An isoleucine on a helix, with leucines close by, gives this site its greasy character, while arginines and acidic residues lie around it. The target is the phosphocarrier protein HPr from Nonomuraea cavernae, and the binder is a nanobody. All structures here are models, so every effect on binding is a prediction and none is a measurement.

Target: MWGMSCSDGIKSGFRHGSGWSGPAHEEDRMPERKVTVVAEVGLHARPAATFVRAATKAPMDVTVAKVPGGDPINAKSILQILALDVRQDETIVIKAEGKGADEVLDELAKIAGSP

Starting nanobody: QVQLQESGGGLVQAGGSLRLSCAASGRTFGIYVMAWFRQTPGKEREFVAAIDLDSGEALYADSVKGRLTISRGNAKNTVSLQMNVLKPDDTAVYYCAAVRRTPSSMNIYWGQGTQVTVSS

Modelled complex:
């Protein structure tokens, strides 16, 4: 079984054959949506409650982080959403993966981006 | 409707301490998270601390870690914020918030705020 970086064929954009990934591929990326919060209250009041309620219905884990460089938090936790402290005109990235992730992300991005 | 009453604000010298309290009344069934935010003139309201009333888990803004402590109060649906080693930058109106969840809804309620002034 291929267990390590054995045999080093050529490195020209892809690494070793099967089972070993090279640079990030579009298909391997975790689905995400970036959204700017435009509501005057930010993601603190009714938008936060609406967002968390929707995220809780999602069948997969969902994370949110401030952009740039923020640490991801659990989108299903109102405690963590409030602690993220997203204000008007700040941008967040929402991530999820698995079947149905794009639909979940579209819904959550719409909620977070609503005026 | 949920009403939140903050108390304990005031004037204190830098390095001093204050303890804020908040009690929820009205339709309080389902309140499970309470939090503190603060706001200075000309700036947006910012997060200070929040606590899960069932588990006691608390989260803090980086700017206040180690100096401010949120705790559940002895009375149901109450919280306090112990504020130590206060700095002039802590001067703000402090708002209590409560999150109420029912099977059909989730809402966030806010108090009227209490002023904290830290003199240098």
């Amino acid at each position: 079984m291929w267990g390590m970086s054995c045999s080093d064929g050529i490195k020209s954009g892809f690494r070793h054959g099967s089972g070993w990934s090279g640079p990030a591929h579009e298909e391997d990326r975790m689905p995400e949506r970036k959204v700017t919060v435009v509501a005057e209250v930010g993601l603190h009041a009714r938008p936060a409650a609406t967002f968390v309620r929707a995220a809780t219905k999602a069948p997969m884990d969902v994370t949110v982080a401030k952009v740039p460089g923020g640490d991801p938090i659990n989108a299903k936790s109102i405690l963590q959403i409030l602690a993220l402290d997203v204000r008007q005109d700040e941008t967040i990235v929402i991530k999820a993966e698995g079947k149905g992730a794009d639909e979940v992300l579209d819904e959550l991005a719409k909620i977070a981006g609503s005026p | 409707q949920v009403q939140l009453q903050e108390s304990g604000g005031g004037l204190v010298q830098a390095g001093g301490s204050l303890r804020l309290s908040c009690a929820a009344s009205g339709r309080t069934f389902g309140i499970y998270v309470m939090a503190w935010f603060r706001q200075t003139p000309g700036k947006e309201r910012e997060f200070v601390a929040a606590i899960d009333l069932d588990s006691g888990e608390a989260l803090y803004a980086d700017s206040v870690k180690g100096r401010l402590t949120i705790s559940r109060g002895n009375a149901k649906n109450t919280v306090s914020l112990q504020m130590n080693v206060l700095k002039p930058d802590d001067t703000a109106v402090y708002y209590c918030a409560a999150v109420r969840r029912t099977p059909s809804s989730m809402n966030i309620y806010w108090g009227q705020g209490t002023q904290v002034t830290v003199s240098s």

Numbering runs sequentially along each chain, without an antibody scheme. That isoleucine is the target's I78, and its neighbors are L79 and L82. Mutations are always in the binder, and each candidate is compared with the template, the best design so far.

## Candidate 1: E57P+P103I+S105R

The binder's E57, in CDR2, rests against target L79, while P103 and S105 in CDR3 graze target R53. Put simply, E57P+P103I+S105R is predicted to make the binder stick less tightly, and the template stays. I103 gains a backbone hydrogen bond to R53, but P57 only brushes L79, and R105 brings positive charge near R53. Either could be costly.

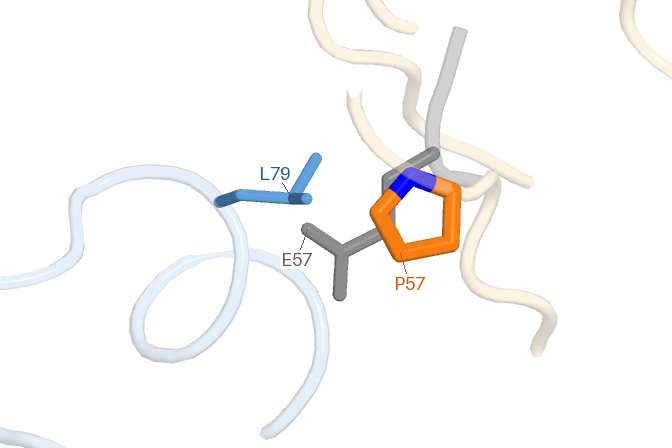
E57P beside target L79, with the old side chain gray, the new one orange and target residues blue. The close-ups each come from a single predicted structure, whose polar contacts are dashed; the text goes by what most predictions agree on, which may be fewer bonds.

## Candidate 2: V33P+I51Y+S105V

V33 in CDR1 leans on target I78; I51 and S105 skim target L79 and R53, respectively. Relative to the template, V33P+I51Y+S105V greatly weakens the predicted association and is dropped. No reliable complex emerges. Proline or the bulky tyrosine might disturb the loop bases, but the mutations cannot be separated.

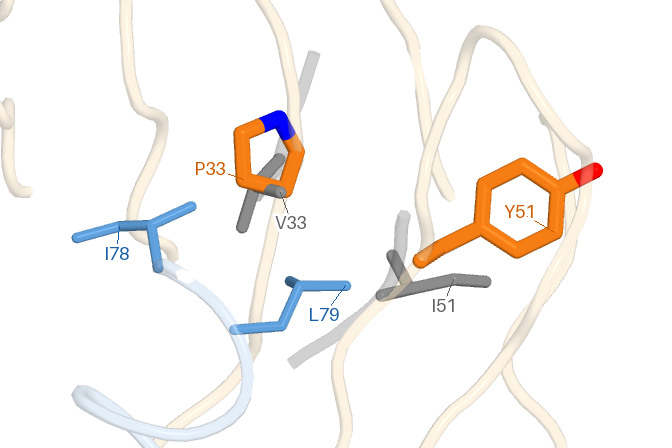
V33P and I51Y with target I78 and L79.

## Candidate 3: P103F

P103 makes only glancing contact with target R53. The predicted outcome for P103F is a wash, so proline stays. The phenylalanine finds no consistent partner, suggesting that this side chain lies outside the working interface.

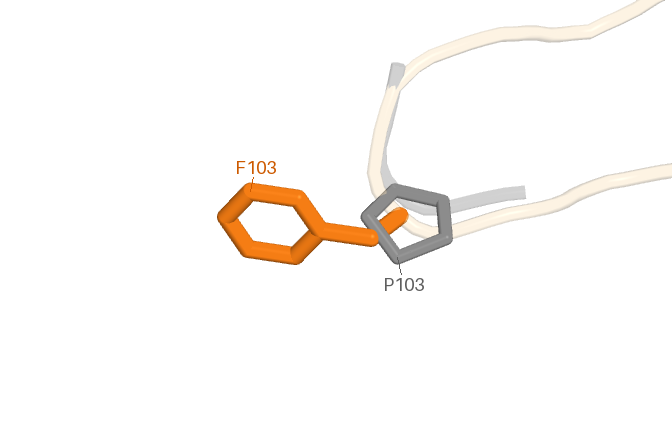
P103F, with no target residue near enough to draw.

## Candidate 4: D52N+E57Q+V99R

D52 grazes target L79, E57 lies against it, and V99 in CDR3 meets target I78. When introduced together, D52N+E57Q+V99R severely impairs predicted binding and is discarded. The model finds no dependable pose. Arginine against a hydrophobic patch is a plausible culprit, though CDR2 also loses two negative charges.

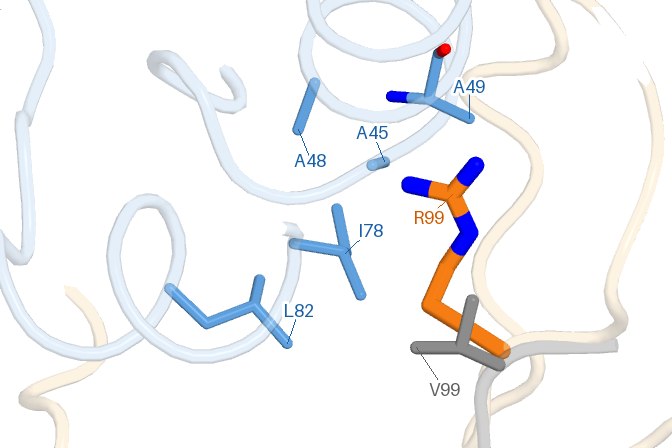
V99R laid onto the template's pose, with target A45, A48, A49, I78 and L82.

## Candidate 5: S104A+M106F+I108L

In CDR3, S104 hydrogen-bonds through backbone to target R53, M106 covers target A49 and V52, and I108 covers A45 and A49. Put simply, S104A+M106F+I108L should make the binder stick far less tightly in the model, and it is set aside. The docking becomes uncertain. Reshaping several contacts at once may spoil the fit against this helix.

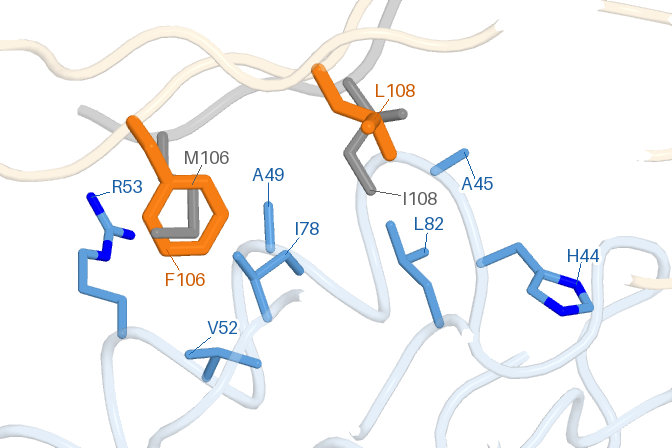
M106F and I108L facing target H44, A45, A49, V52, R53, I78 and L82.

## Candidate 6: L59I

L59 in CDR2 sits across target L79, Q80 and A83. Relative to the template, L59I sharply weakens the computed association, so leucine stays. No trustworthy pose remains. These residues are isomers, which points to shape: isoleucine branches next to the backbone, where there may be little room.

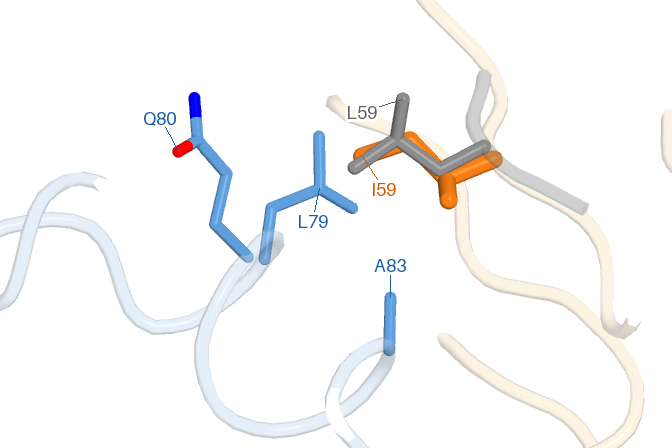
L59I with target L79, Q80 and A83.

## Candidate 7: S105E

S105 lies at the fringe of target R53. The predicted outcome for S105E is a gain, and this becomes the template. Glutamate still only grazes R53, with no salt bridge, but the binder's M106 now also reaches target R53 and I78. A negative charge near the arginine may help settle the loop.

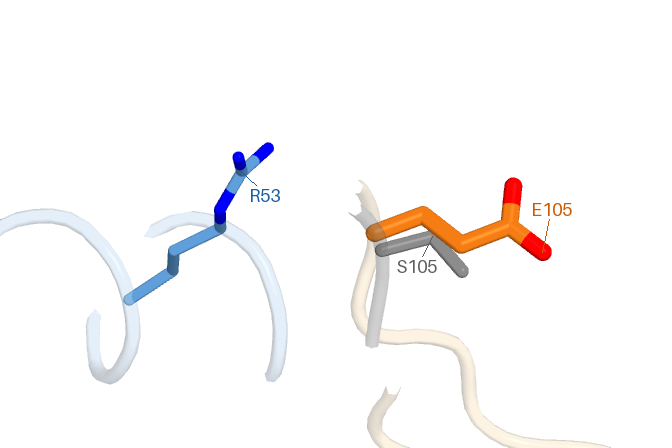
S105E near target R53.

## Candidate 8: A50I

A50 in CDR2 just brushes target L79. When introduced into the template, A50I impairs predicted binding and is not kept. I50 engages target L79 and L82, and the binder's I108 also reaches L82, but its F47 loses L82 and its E57 loses L79. The larger side chain seems to displace existing packing.

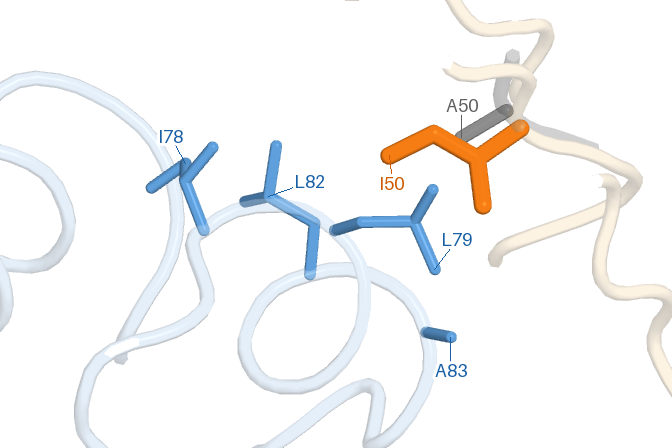
A50I among target I78, L79, L82 and A83.

## Candidate 9: I108W

I108 rests on target A45 and A49. Put simply, I108W is predicted to make the binder stick more tightly, and it joins S105E in the template. Tryptophan keeps A45 and trades A49 for L82, its broad ring probably bridging the two helices. The framework adjusts too: binder E44 exchanges packing against target R87 for E40, and binder F47 loses its contact and backbone hydrogen bond with target D85.

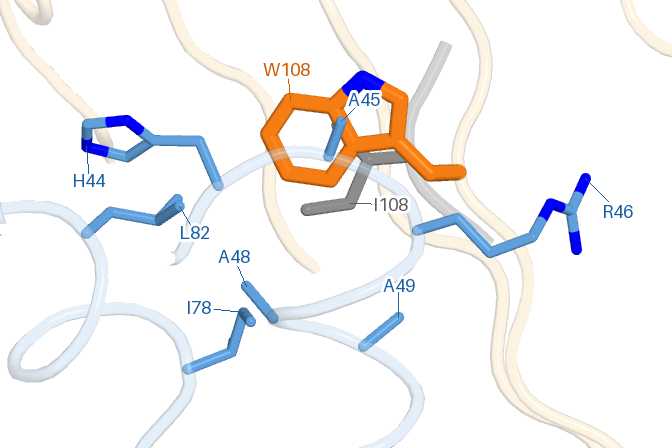
I108W with target H44, A45, R46, A48, A49, I78 and L82.

## Candidate 10: V99I

In this template, V99 only skims target I78. Relative to it, V99I greatly weakens the predicted association, so valine stays. Isoleucine brushes I78 and L82 without packing firmly, while binder E44 loses target E40 and binder W110 loses target A45. Crowding is possible, but the contacts hardly explain so large a penalty for one methylene.

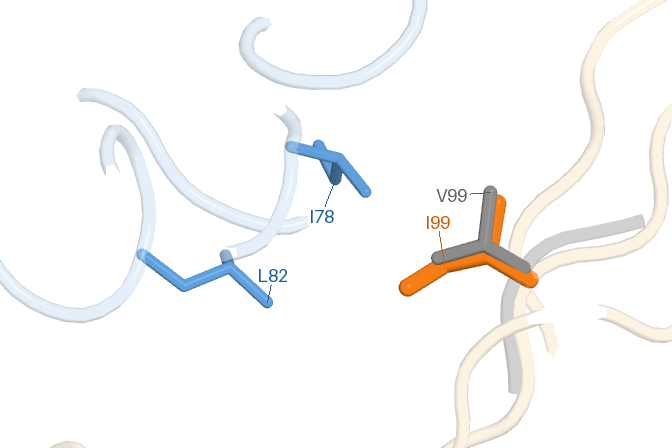
V99I beside target I78 and L82.

## Candidate 11: M106T

M106 now spans target A49, V52, R53 and I78. The computed outcome for M106T is a heavy loss, and the template stands. Threonine holds no steady contact, the pose shifts, and the framework loses both E44's contact with target E40 and E46's salt bridge to target R87. A short, polar side chain probably cannot anchor CDR3 here.

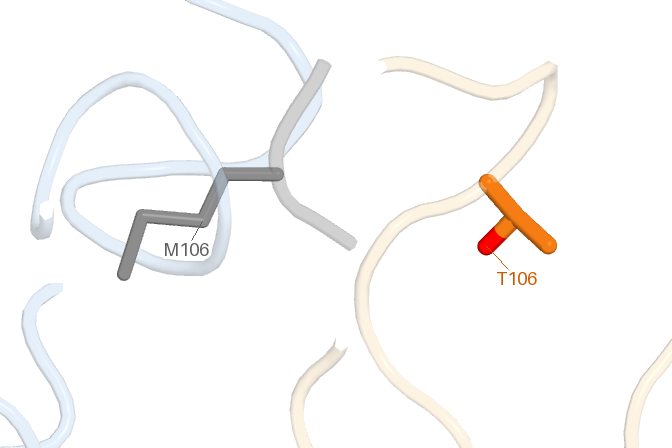
M106T with the old binder laid onto the new pose and no target residue near enough to draw.

## Candidate 12: V33W

V33 nestles against target I78 and L79. When introduced here, V33W drastically impairs predicted binding and is dropped. No convincing complex forms, most likely because an indole cannot fit where valine already meets the helix.

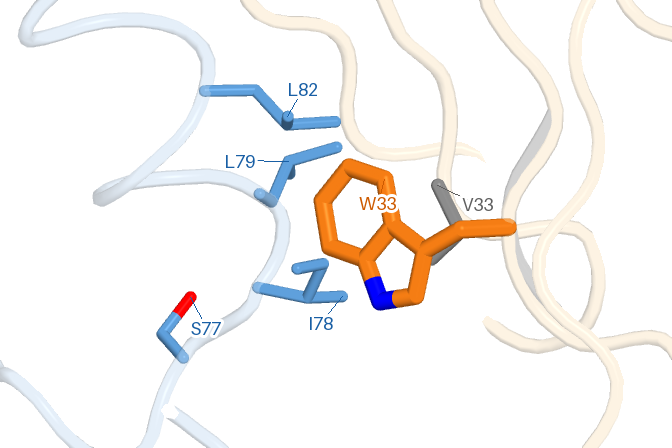
V33W laid onto the template's pose, with target S77, I78, L79 and L82.

## Candidate 13: P103I

P103 still just skirts target R53. Put simply, P103I is expected to leave the binder sticking about as before, and proline is retained. Isoleucine has no steady partner, and binder E44 and M106 lose target E40 and A49, respectively, at little apparent cost. This suggests that the first candidate's loss came from E57P or S105R, although the template then was different.

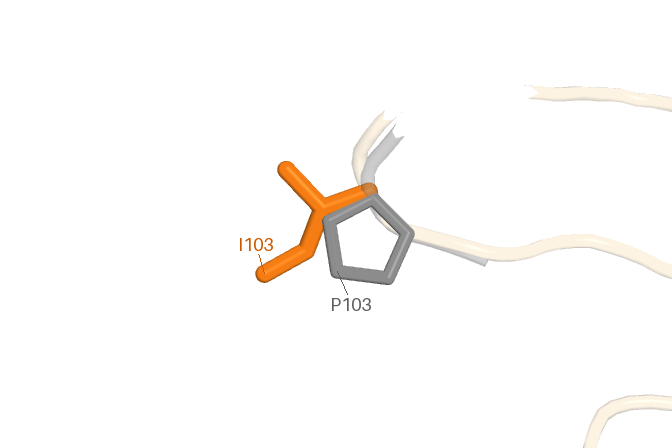
P103I, with no target residue close enough to show.

## Candidate 14: L59W

L59 continues to cover target L79, Q80 and A83. Relative to the template, L59W strongly weakens the modeled association and is not carried forward. Tryptophan touches the same residues, and only binder E44's contact with target E40 disappears. The contacts do not explain the drop; a rigid ring may simply fit badly.

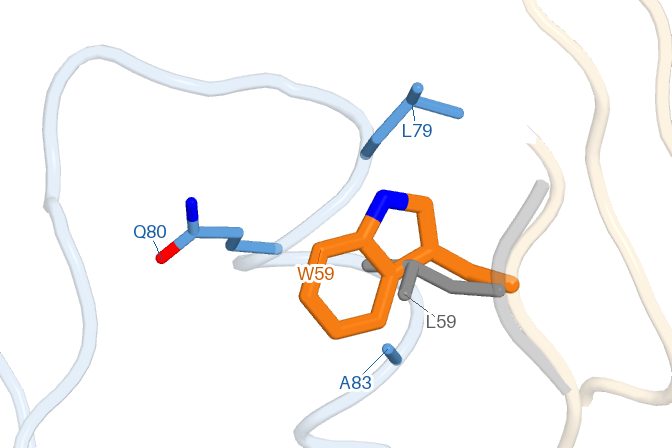
L59W against target L79, Q80 and A83.

## Candidate 15: D54Y+E105S+W108I

D54 in CDR2 has no steady partner, E105 grazes target R53, and W108 touches target A45 and L82. The predicted outcome for D54Y+E105S+W108I is a large loss, so the template holds. Y54 finds no lasting contact. I108 returns to A45 and A49, and binder F37 and F47 regain target L82 and D85, respectively, but binder M106 loses R53 and I78. Undoing both earlier gains probably accounts for much of this.

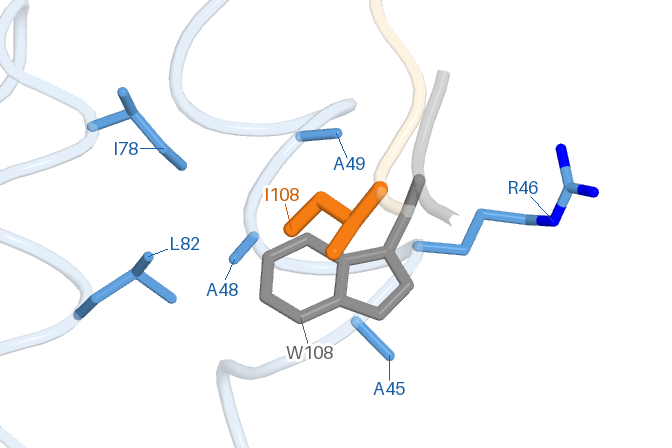
W108I with target A45, R46, A48, A49, I78 and L82.

## Candidate 16: D54I+L59M+M106I

D54 makes no regular contact, L59 lies on target L79, Q80 and A83, and M106 on target A49, V52, R53 and I78. When introduced together, D54I+L59M+M106I improves predicted binding and gives the new template. I54 stays unengaged and M59 keeps leucine's partners. I106 keeps all but I78, against which binder V99 now packs. Flexible methionine and compact, nonpolar isoleucine may fit their surfaces better, but no single mutation can be credited.

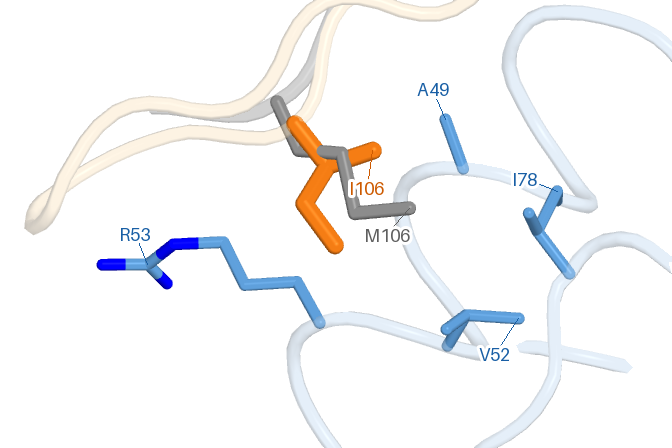
M106I with target A49, V52, R53 and I78.

## Candidate 17: M59F

M59 lies across target L79, Q80 and A83. Put simply, M59F is predicted to make the binder stick much less tightly, so methionine stays. The pose shifts, placing F59 on target A45, A49, I78 and L82, while binder E57, V99 and I106 lose target L79, I78 and V52, respectively. As with tryptophan, a ring seems ill-suited to the original spot.

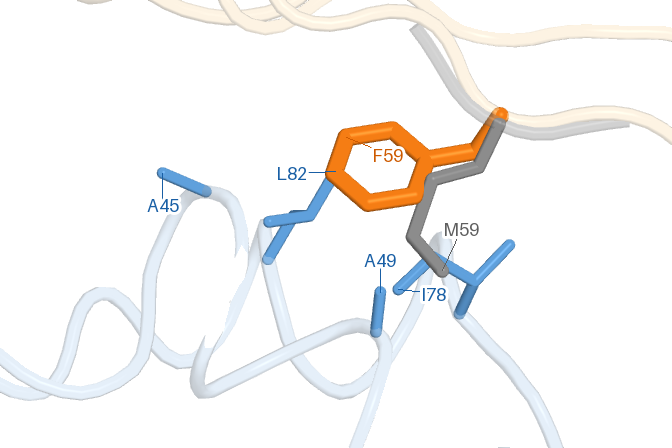
M59F with the old binder laid onto the new pose, showing target A45, A49, I78 and L82.

## The resulting design

The best design is candidate 16, carrying D54I+L59M+S105E+M106I+I108W. It is predicted to bind far better than the starting nanobody, and its interface is modeled with confidence.

Final nanobody: QVQLQESGGGLVQAGGSLRLSCAASGRTFGIYVMAWFRQTPGKEREFVAAIDLISGEAMYADSVKGRLTISRGNAKNTVSLQMNVLKPDDTAVYYCAAVRRTPSEINWYWGQGTQVTVSS

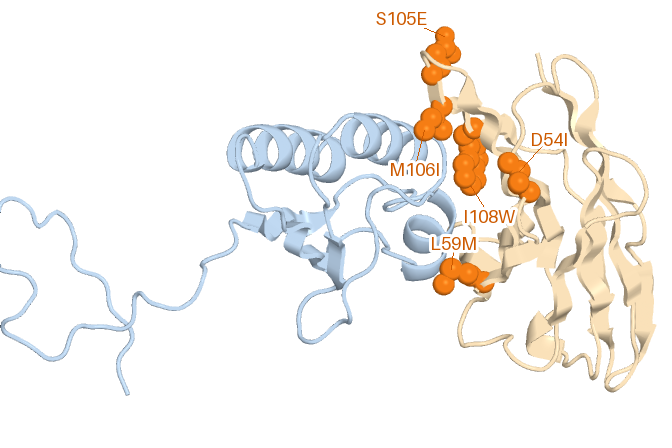
The final complex, with the target pale blue, the binder pale orange and side chains that differ from the start as orange spheres.

## What this target wants

The predictions favor closely fitted nonpolar packing around target I78, L79 and L82. The binder's Y32, V33 and V99 meet I78, and E57 lies against L79. Position 59 covers L79, Q80 and A83, and prefers methionine or leucine, aliphatic chains unbranched near the backbone. Position 106 needs a hydrophobic side chain, isoleucine or methionine, over target A49, V52 and R53. Bulk pays at 108, where tryptophan joins target A45 and L82.

In the framework, F37 meets target H44, F47 meets L82 and A83, and W110 meets A45. At the rim, the models favor glutamate at 105 near target R53, and retain S104's backbone hydrogen bond to R53 and E46's salt bridge to R87. Position 103 tolerates larger nonpolar residues without benefit.

The predictions argue against enlarging the binder's V33, A50 or V99, against isoleucine or aromatic rings at 59, and against a small polar residue at 106.